# Interface swaps in a minibinder against a DUF4440 domain-containing protein

Target, a DUF4440 domain-containing protein from Bacteroidota: MITKNDILTLENQLYEAMKSSNLQILDKLLHNDLLFIVPSGETITKEMDLETYRNGNLKIVELIPTVEQLNIIDDLAVITLKMKLKGNYNSQPFEAQYRYIRFWKNFSDGIKVVGGSGISI

Starting minibinder, 64 residues: SVKSFVAFAMLILSKERYRKVREEADKEYEKETGGKKAPKVISFEKGKAYLEAIAKYALKELNK

This is the structural model for those sequences.
């Protein structure tokens, strides 16, 4: 049985892993068969998502999430949030704001992201 | 790497800005291949030339 606090904890673990480019934690939190529609409109797989963090080119300096809604539906959680990002890619600064929906599902080996979508705001 | 940068661009660019990137990359790919259709699905395993075209125009877009 998953709780809203379980999901908020996992969301924070996800943010910390993104900020530190921690591929081991990202690999654990992301389901192998996930699909995500990113702000560009492309559908990405887990391996494409992890590639963003490989080789240390992305440095996230600031990541500010604002949770909007969180619903628990049996073994599935649905969360919406806004996210402000600041960072550098190969020393070039970038700044962006997004609104996300994300789905977490409880499995025997842990709670994992199974999909979602983000748009630029 | 080209893969890492394209993955980043797909994540960061808005739909409108990315559409411009794809349009320019498609034109370059079709010109360089003598008119072969640009791939609709991005592959990190195949299509290195197209991935490089995406990266080139994504870089230009991000520098605006």
């Amino acid at each position: 049985m998953i709780t809203k606090n379980d999901i908020l904890t996992l969301e924070n673990q996800l943010y910390e892993a993104m900020k530190s480019s921690n591929l081991q934690i990202l690999d654990k939190l992301l389901h192998n068969d996930l699909l995500f529609i990113v702000p560009s409109g492309e559908t990405i797989t887990k391996e494409m998502d992890l590639e963003t963090y490989r080789n240390g080119n992305l440095k996230i300096v600031e990541l500010i999430p604002t949770v909007e809604q969180l619903n628990i539906i049996d073994d599935l959680a649905v969360i919406t949030l806004k996210m402000k990002l600041k960072g550098n890619y190969n020393s070039q600064p970038f700044e962006a704001q997004y609104r996300y929906i994300r789905f977490w599902k409880n499995f025997s080996d842990g709670i994992k992201v199974v999909g979602g979508s983000g748009i630029s705001i | 790497s080209v893969k890492s940068f394209v993955a980043f661009a797909m994540l960061i660019l808005s739909k409108e800005r990315y559409r411009k990137v794809r349009e320019e990359a498609d034109k370059e790919y079709e010109k360089e291949t003598g008119g072969k259709k640009a791939p609709k699905v991005i592959s990190f395993e195949k299509g290195k030339a197209y991935l490089e075209a995406i990266a080139k125009y994504a870089l230009k877009e991000l520098n605006k």

The target site combines nonpolar and aromatic residues (Val38, Leu58, Tyr89, Phe94), a Pro39–Ser40 loop leading to Glu42, and a helix spanning Met48 to Tyr53. The binder engages it mainly through helix 1, supported by helix 2 and loop residues. Every structure and binding outcome here is computed, not measured.

## 1. Ser1Glu, Met10Leu, Tyr18Asn

The binder's terminal Ser1 only grazes the target, while Met10 (helix 1) and Tyr18 (helix 2) both contact target Ser40 and Glu42. Set against the starting design, this mutant's predicted binding is far inferior. No reliable pose emerges. Losing the tyrosine's packing and hydrogen bond may contribute, but the swaps are not separated here.

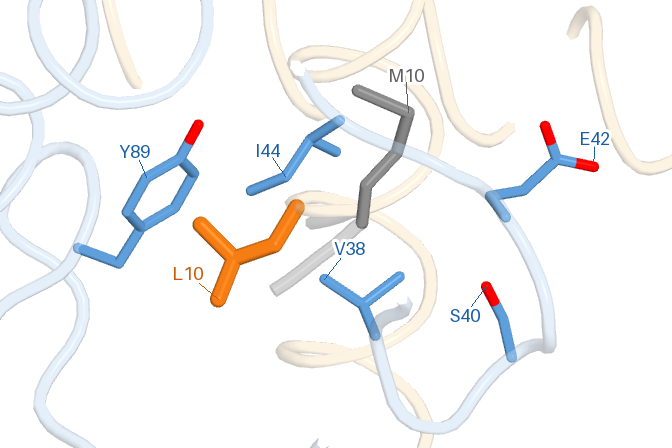
Met10Leu with target Val38, Ser40 and Glu42; close-ups show the old side chain gray, the new orange and target residues blue. Each close-up shows one of several predicted models, with close polar atoms joined by dashes; the discussion ignores those that don't recur across predictions.

## 2. Ile42Pro

Binder Ile42, in a loop, rests against target Met48. The proline mutant's modelled binding underperforms the running best, still the starting design. Pro42 merely brushes target Glu42, and binder Met10 now meets target Met48. Proline probably lacks isoleucine's reach and may constrain the loop.

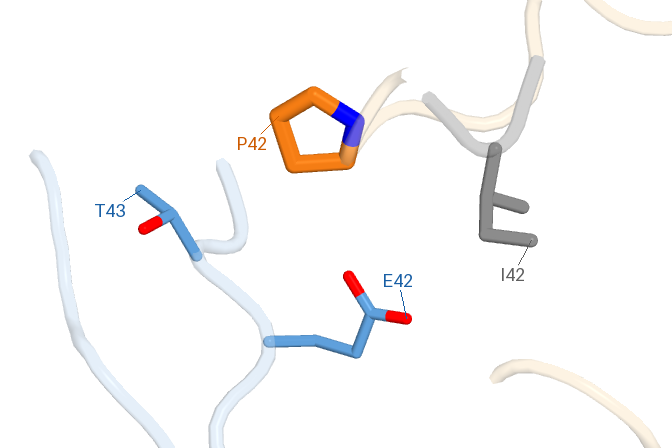
Ile42Pro with target Glu42 and Thr43, the old binder laid onto the new pose.

## 3. Met10Leu

Binder Met10 hydrogen-bonds through its backbone to target Ser40 and lies against Glu42. Leucine alone is predicted to strengthen binding, and this mutant becomes the running best. Those contacts persist, while binder Leu11 gains packing with target Thr52, and binder Ile42 with target Glu42. The branched, less flexible leucine may seat the helix more snugly.

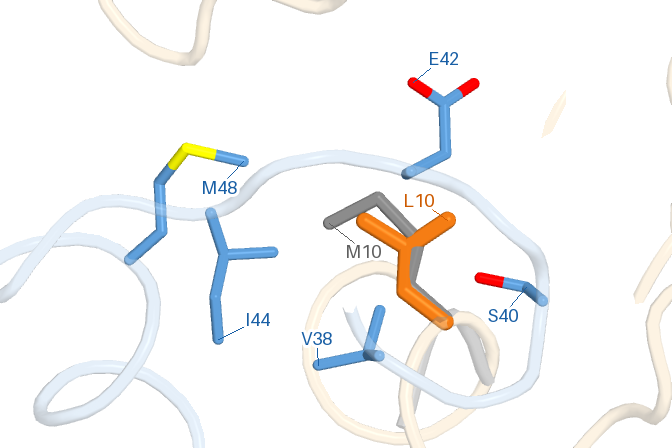
Met10Leu with target Ser40, Glu42 and Ile44.

## 4. Lys15Ala

Binder Lys15, in helix 2, shares a backbone hydrogen bond with target Pro39. The predicted affinity with alanine roughly equals that of the running best, and the swap is not kept. The bond survives, suggesting that the lysine side chain adds little.

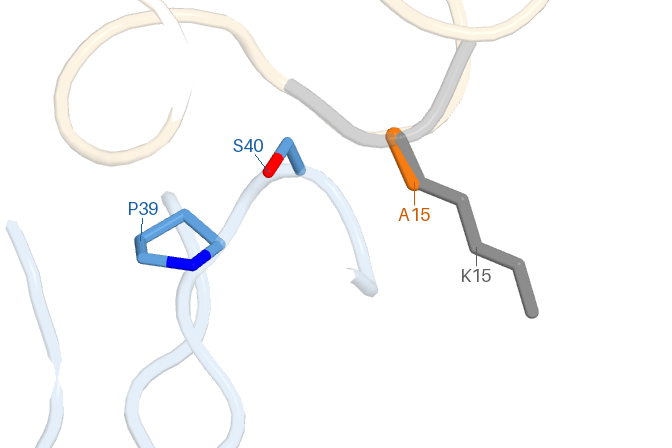
Lys15Ala with target Pro39 and Ser40.

## 5. Leu11Lys, Lys15Pro, Gly47Phe

In helix 1, binder Leu11 contacts target Val38, Thr52 and Tyr98. Binder Lys15 bonds to target Pro39, and the binder's loop residue Gly47 has no stable partner. Compared with the running best, computed binding is far inferior. The binder cannot be placed confidently. Proline lacks a backbone amide hydrogen and could break the Pro39 bond, though no swap is isolated.

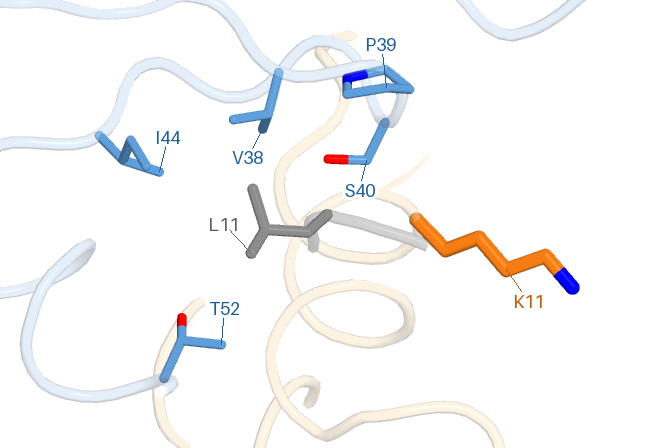
Leu11Lys with target Val38, Ser40 and Thr52, the mutant laid onto the earlier design's pose.

## 6. Leu10Phe

Binder Leu10 holds target Ser40 through its backbone and packs against Glu42. The phenylalanine mutant is predicted to underperform the running best. Phe10 retains both contacts and adds target Met48, so lost contacts do not explain the result. The ring may simply fit less comfortably.

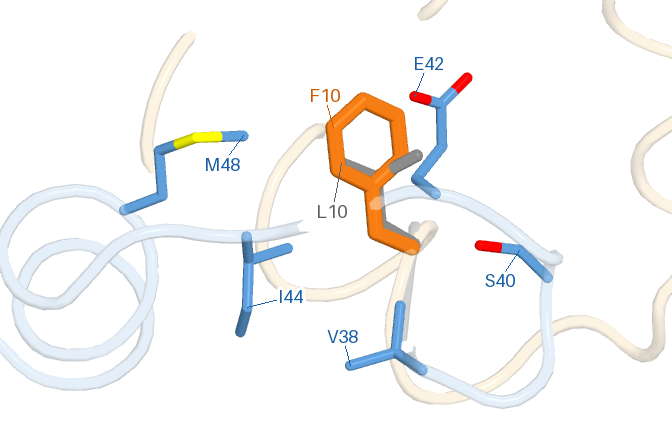
Leu10Phe with target Ser40, Glu42 and Met48.

## 7. Lys3His, Tyr18Trp, Ile42Val

Binder Lys3, in helix 1, leans on target Glu51, while binder Tyr18 and Ile42 both meet target Glu42. Together, the swaps are expected to weaken binding greatly. His3 and Trp18 preserve their contacts, but Val42 hardly reaches the target, and binder Leu10 loses its bond to the backbone of target Ser40. The bulkier tryptophan or shorter valine may shift this edge of the interface.

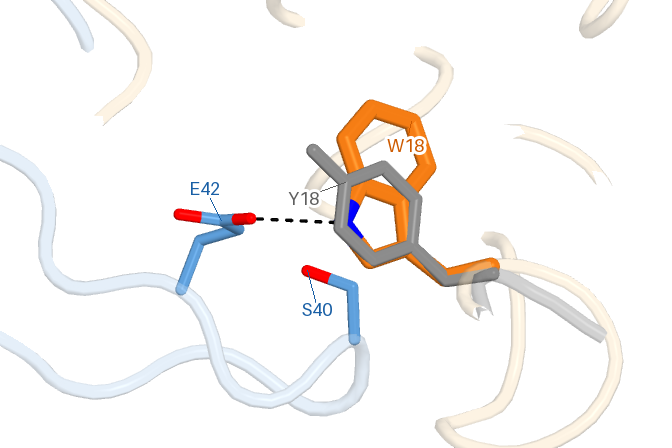
Tyr18Trp with target Ser40 and Glu42.

## 8. Leu10His

Histidine replaces binder Leu10 beside target Ser40 and Glu42. The resulting predicted affinity trails that of the running best by a wide margin. His10 adds packing with target Val38 and Ser40, but binder Leu11 leaves target Thr52, and binder Tyr18 loses its hydrogen bond to target Glu42. A polar ring here seems to disturb its neighbours.

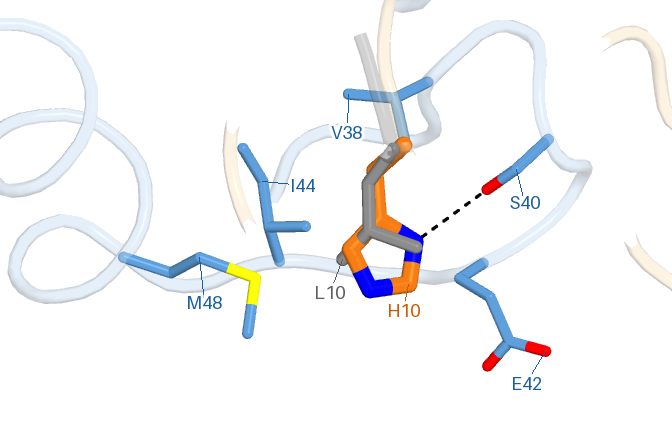
Leu10His with target Val38, Ser40 and Glu42.

## 9. Lys3Gln, Phe8Ile, Leu11Ala

Along binder helix 1, Lys3 touches target Glu51, Phe8 nestles among target Leu58, Tyr89 and Phe94, and Leu11 meets target Val38, Thr52 and Tyr98. Against the running best, modelled binding is far inferior. Gln3 keeps its contact, Ile8 trades Tyr89 for Thr52, and Ala11 retains only Val38. Binder Phe5 also loses its hydrogen bond to target Tyr89. Shrinking two central side chains plausibly leaves the site underfilled.

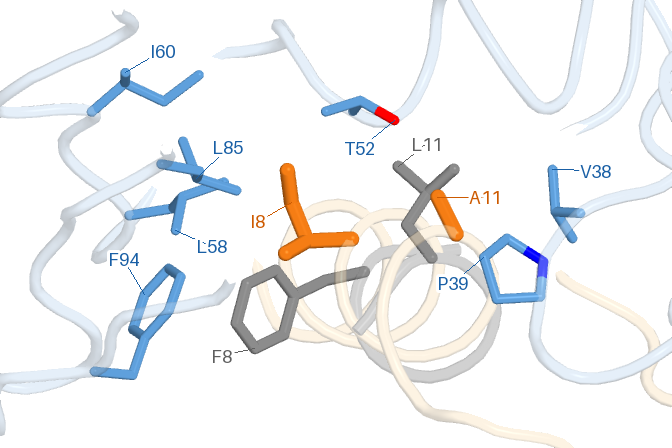
Phe8Ile and Leu11Ala with target Val38, Thr52, Leu58 and Phe94.

## 10. Lys3Thr, Phe5Tyr, Leu13Phe

Binder Lys3 and Phe5 contact target Glu51 and Tyr89, respectively, and the binder's loop residue Leu13 pairs backbones with target Ser40. Predicted binding parallels the running best, which stands. Thr3 gains a hydrogen bond to Glu51, Tyr5 keeps its packing but loses the Tyr89 bond, and Phe13 preserves the pairing. These positions may be tolerant, or gains and losses may cancel.

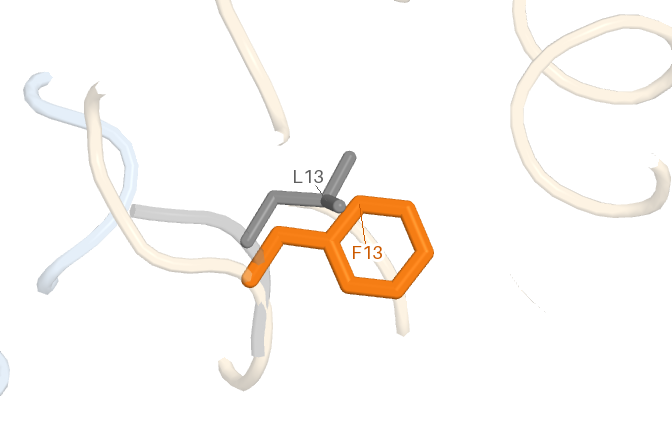
Leu13Phe, with no target residue close enough to draw.

## 11. Ile42Arg

In the running best, binder Ile42 sits against target Glu42. Arginine is predicted to weaken binding. It nevertheless forms a salt bridge with Glu42 and touches target Thr43. The ion pair may not repay the cost of ordering and desolvating a long, charged side chain.

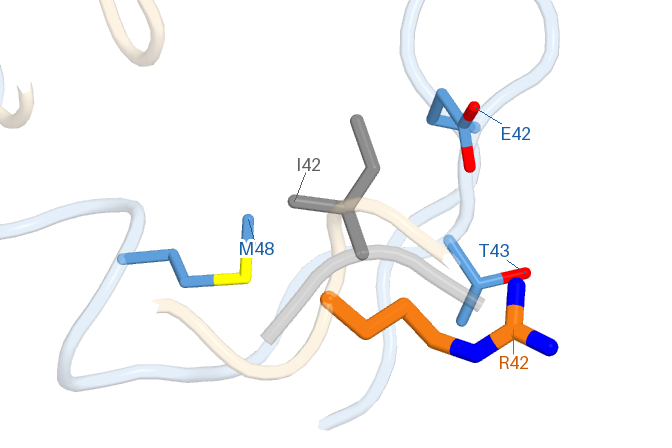
Ile42Arg with target Glu42, Thr43 and Met48.

## 12. Leu11Lys, Tyr18Phe, Ile42Phe

Binder Leu11 lies against target Val38 and Thr52. Binder Tyr18 and Ile42 both touch target Glu42, the tyrosine adding a hydrogen bond. The mutant's computed affinity falls far behind that of the running best. No dependable pose results. Removing the tyrosine hydroxyl is one possible cause, confounded by the other swaps.

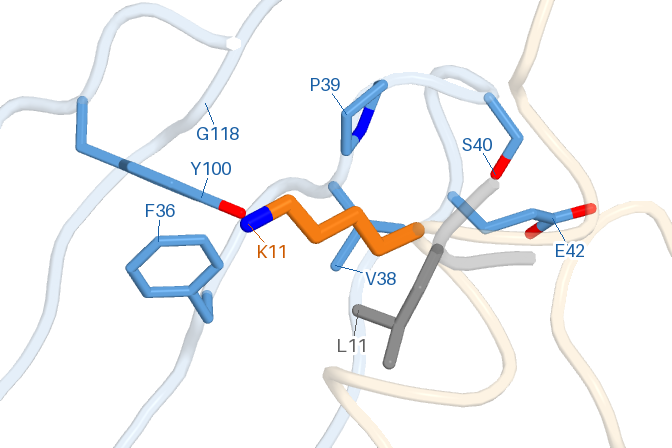
Leu11Lys with target Val38, Ser40 and Glu42, the mutant laid onto the earlier design's pose.

## 13. Leu10Phe, Lys15Leu, Ile42Val

Binder Leu10 and Ile42 pack against target Glu42, and binder Lys15 bonds to target Pro39. Set against the running best, predicted binding is inferior. Phe10 adds target Ile44 and Leu15 keeps the backbone bond, but Val42 makes only glancing contact, and binder Ala7 leaves target Glu51. Leu10Phe, unfavorable alone, could account for the decline.

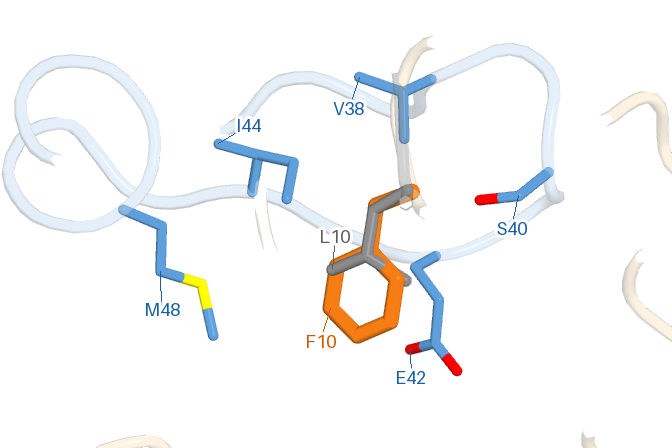
Leu10Phe with target Ser40, Glu42 and Ile44.

## 14. Asn63Ala

Binder Asn63, in helix 3, hydrogen-bonds to target Gln92 in the starting design but has no persistent contact in the running best. The alanine mutant's modelled binding outperforms the running best, and the swap is carried forward. Ala63 skims Gln92, which now bonds to the backbone of binder Leu62, while binder Leu11 loses its bond to target Tyr98. Alanine, small and helix-favoring, may help the helix end settle.

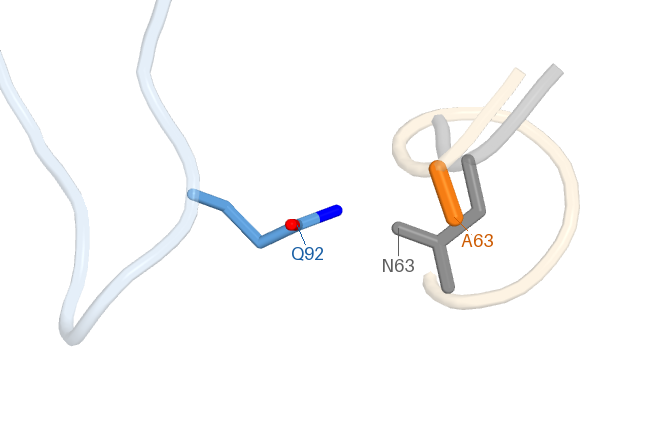
Asn63Ala with target Gln92.

## 15. Ser43Asp

Binder Ser43 is a loop residue without lasting target contact. Aspartate is expected to weaken binding. It also finds no partner, so the contacts offer no explanation. Repulsion from the site's acidic residues is one possibility.

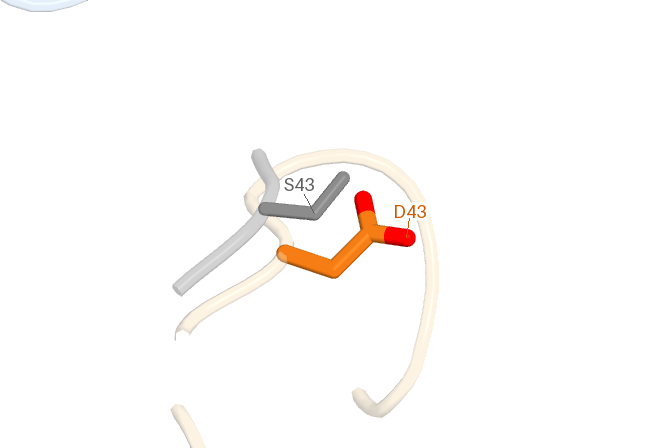
Ser43Asp, with no target residue close enough to draw.

## 16. Leu11Lys, Lys15Ala, Tyr18Phe

Binder Leu11 touches target Val38 and Thr52, while binder Lys15 and Tyr18 hydrogen-bond to target Pro39 and Glu42, respectively. Predicted affinity trails far behind that of the running best. The binder adopts a different pose, with Lys11 forming a salt bridge to target Glu42, Ala15 near target Asn90 and Phe18 against target Gln92. The missing hydroxyl may normally help fix the binder's orientation.

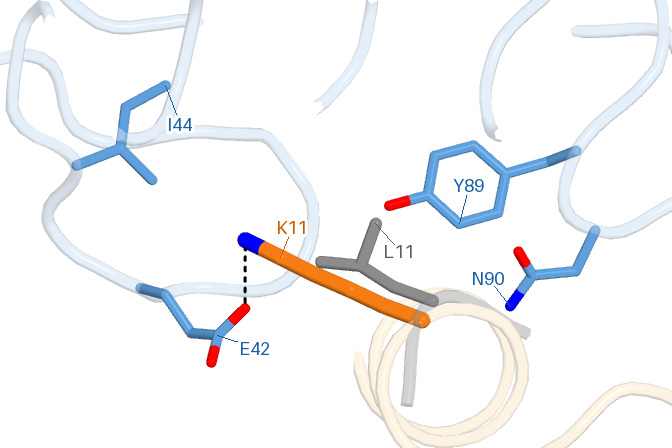
Leu11Lys with target Glu42 and Tyr89, the old binder laid onto the new pose.

## 17. Ser1Gln, Ser14His, Ala63Leu

All three binder residues make only light contact: Ser1 near target Asn55, loop residue Ser14 near target Pro39 and Ser40, and Ala63 near target Gln92. Relative to the running best, computed binding is far inferior. Gln1 packs against Asn55, while His14 and Leu63 remain marginal. Binder Ser4 loses hydrogen bonds to target Glu51 and Asn55, as does binder Ile12 to target Tyr98. Helix 1 may be displaced, though the responsible swap is unclear.

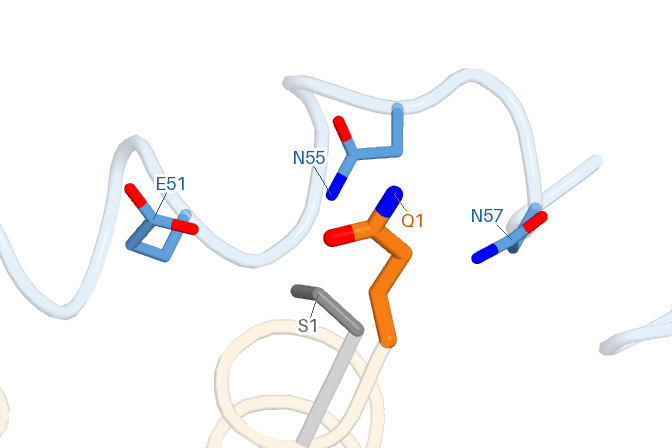
Ser1Gln with target Glu51, Asn55 and Asn57.

## 18. Ala49Glu

Binder Ala49, in helix 3, has no regular partner on the target. The glutamate mutant's predicted binding parallels the running best, and the swap is not retained. Binder Glu49 likewise makes no stable contact, probably leaving its charge in solvent.

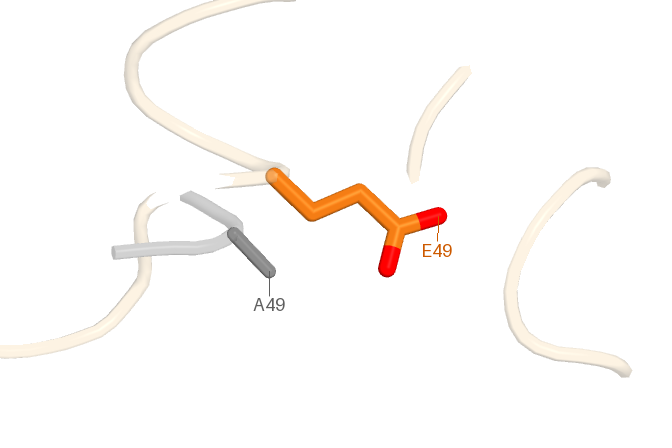
Ala49Glu, with no target residue close enough to draw.

## 19. Leu11Lys, Lys15Ala, Ala53Pro

Binder Leu11 rests on target Val38 and Thr52, binder Lys15 bonds to target Pro39, and binder Ala53 (helix 3) makes no sustained contact. The swaps are predicted to strengthen binding, and all three are kept. Lys11 retains Val38, forms a salt bridge with target Asp49, and hydrogen-bonds to target Thr52, Tyr98 and the Asp49 backbone. Ala15 keeps its bond, and Pro53 stays off the interface.

Lysine's hydrocarbon stem plausibly stands in for leucine while its charged tip finds polar partners, although no swap is isolated. The earlier Lys11 mutants all carry Lys15Pro or Tyr18Phe, so the benefit may require intact bonds to target Pro39 and Glu42. A contribution from Pro53 cannot be excluded.

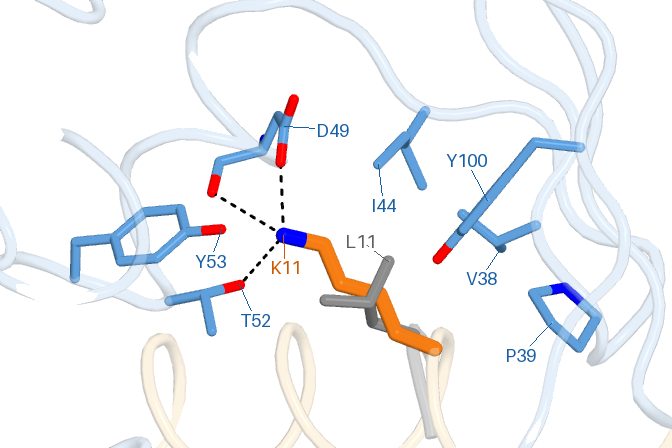
Leu11Lys with target Val38, Asp49 and Thr52.

## The final design and the target's preferences

Mutant 19 is the overall best. It carries Met10Leu, Leu11Lys, Lys15Ala, Ala53Pro and Asn63Ala, and its predicted binding far exceeds that of the start, with a confidently modelled interface.

Final sequence: SVKSFVAFALKILSAERYRKVREEADKEYEKETGGKKAPKVISFEKGKAYLEPIAKYALKELAK

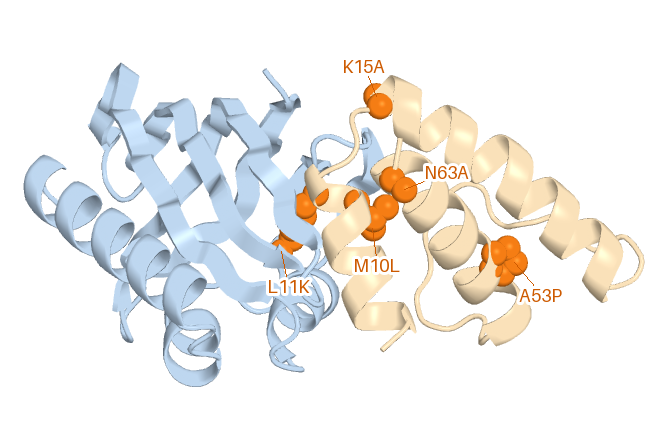
The final complex, with the target pale blue, the binder pale orange and side chains that differ from the start as orange spheres.

The predictions favor an interface carried by binder helix 1. That means an aromatic Phe8 against target Leu58, Tyr89 and Phe94, an aliphatic leucine at position 10, and a long side chain at 11 over target Val38, in the best design a lysine reaching target Asp49. Binder positions 10, 13 and 15 grip the target's Pro39–Ser40 loop through their backbones, with some side-chain freedom at 13 and 15. Around target Glu42, the favored design keeps binder Tyr18 with its hydroxyl, Ile42, and a salt bridge from Arg22, which is never varied. Alanine is preferred at binder position 63.

In the binder, single swaps argue against rings at 10, proline or arginine at 42, and aspartate at 43. Combined swaps suggest, less firmly, avoiding smaller residues at 8 and 11, proline at 15, and replacement of Tyr18. An added contact does not by itself improve predicted binding, and every favored mutant preserves the backbone pairing with the target loop.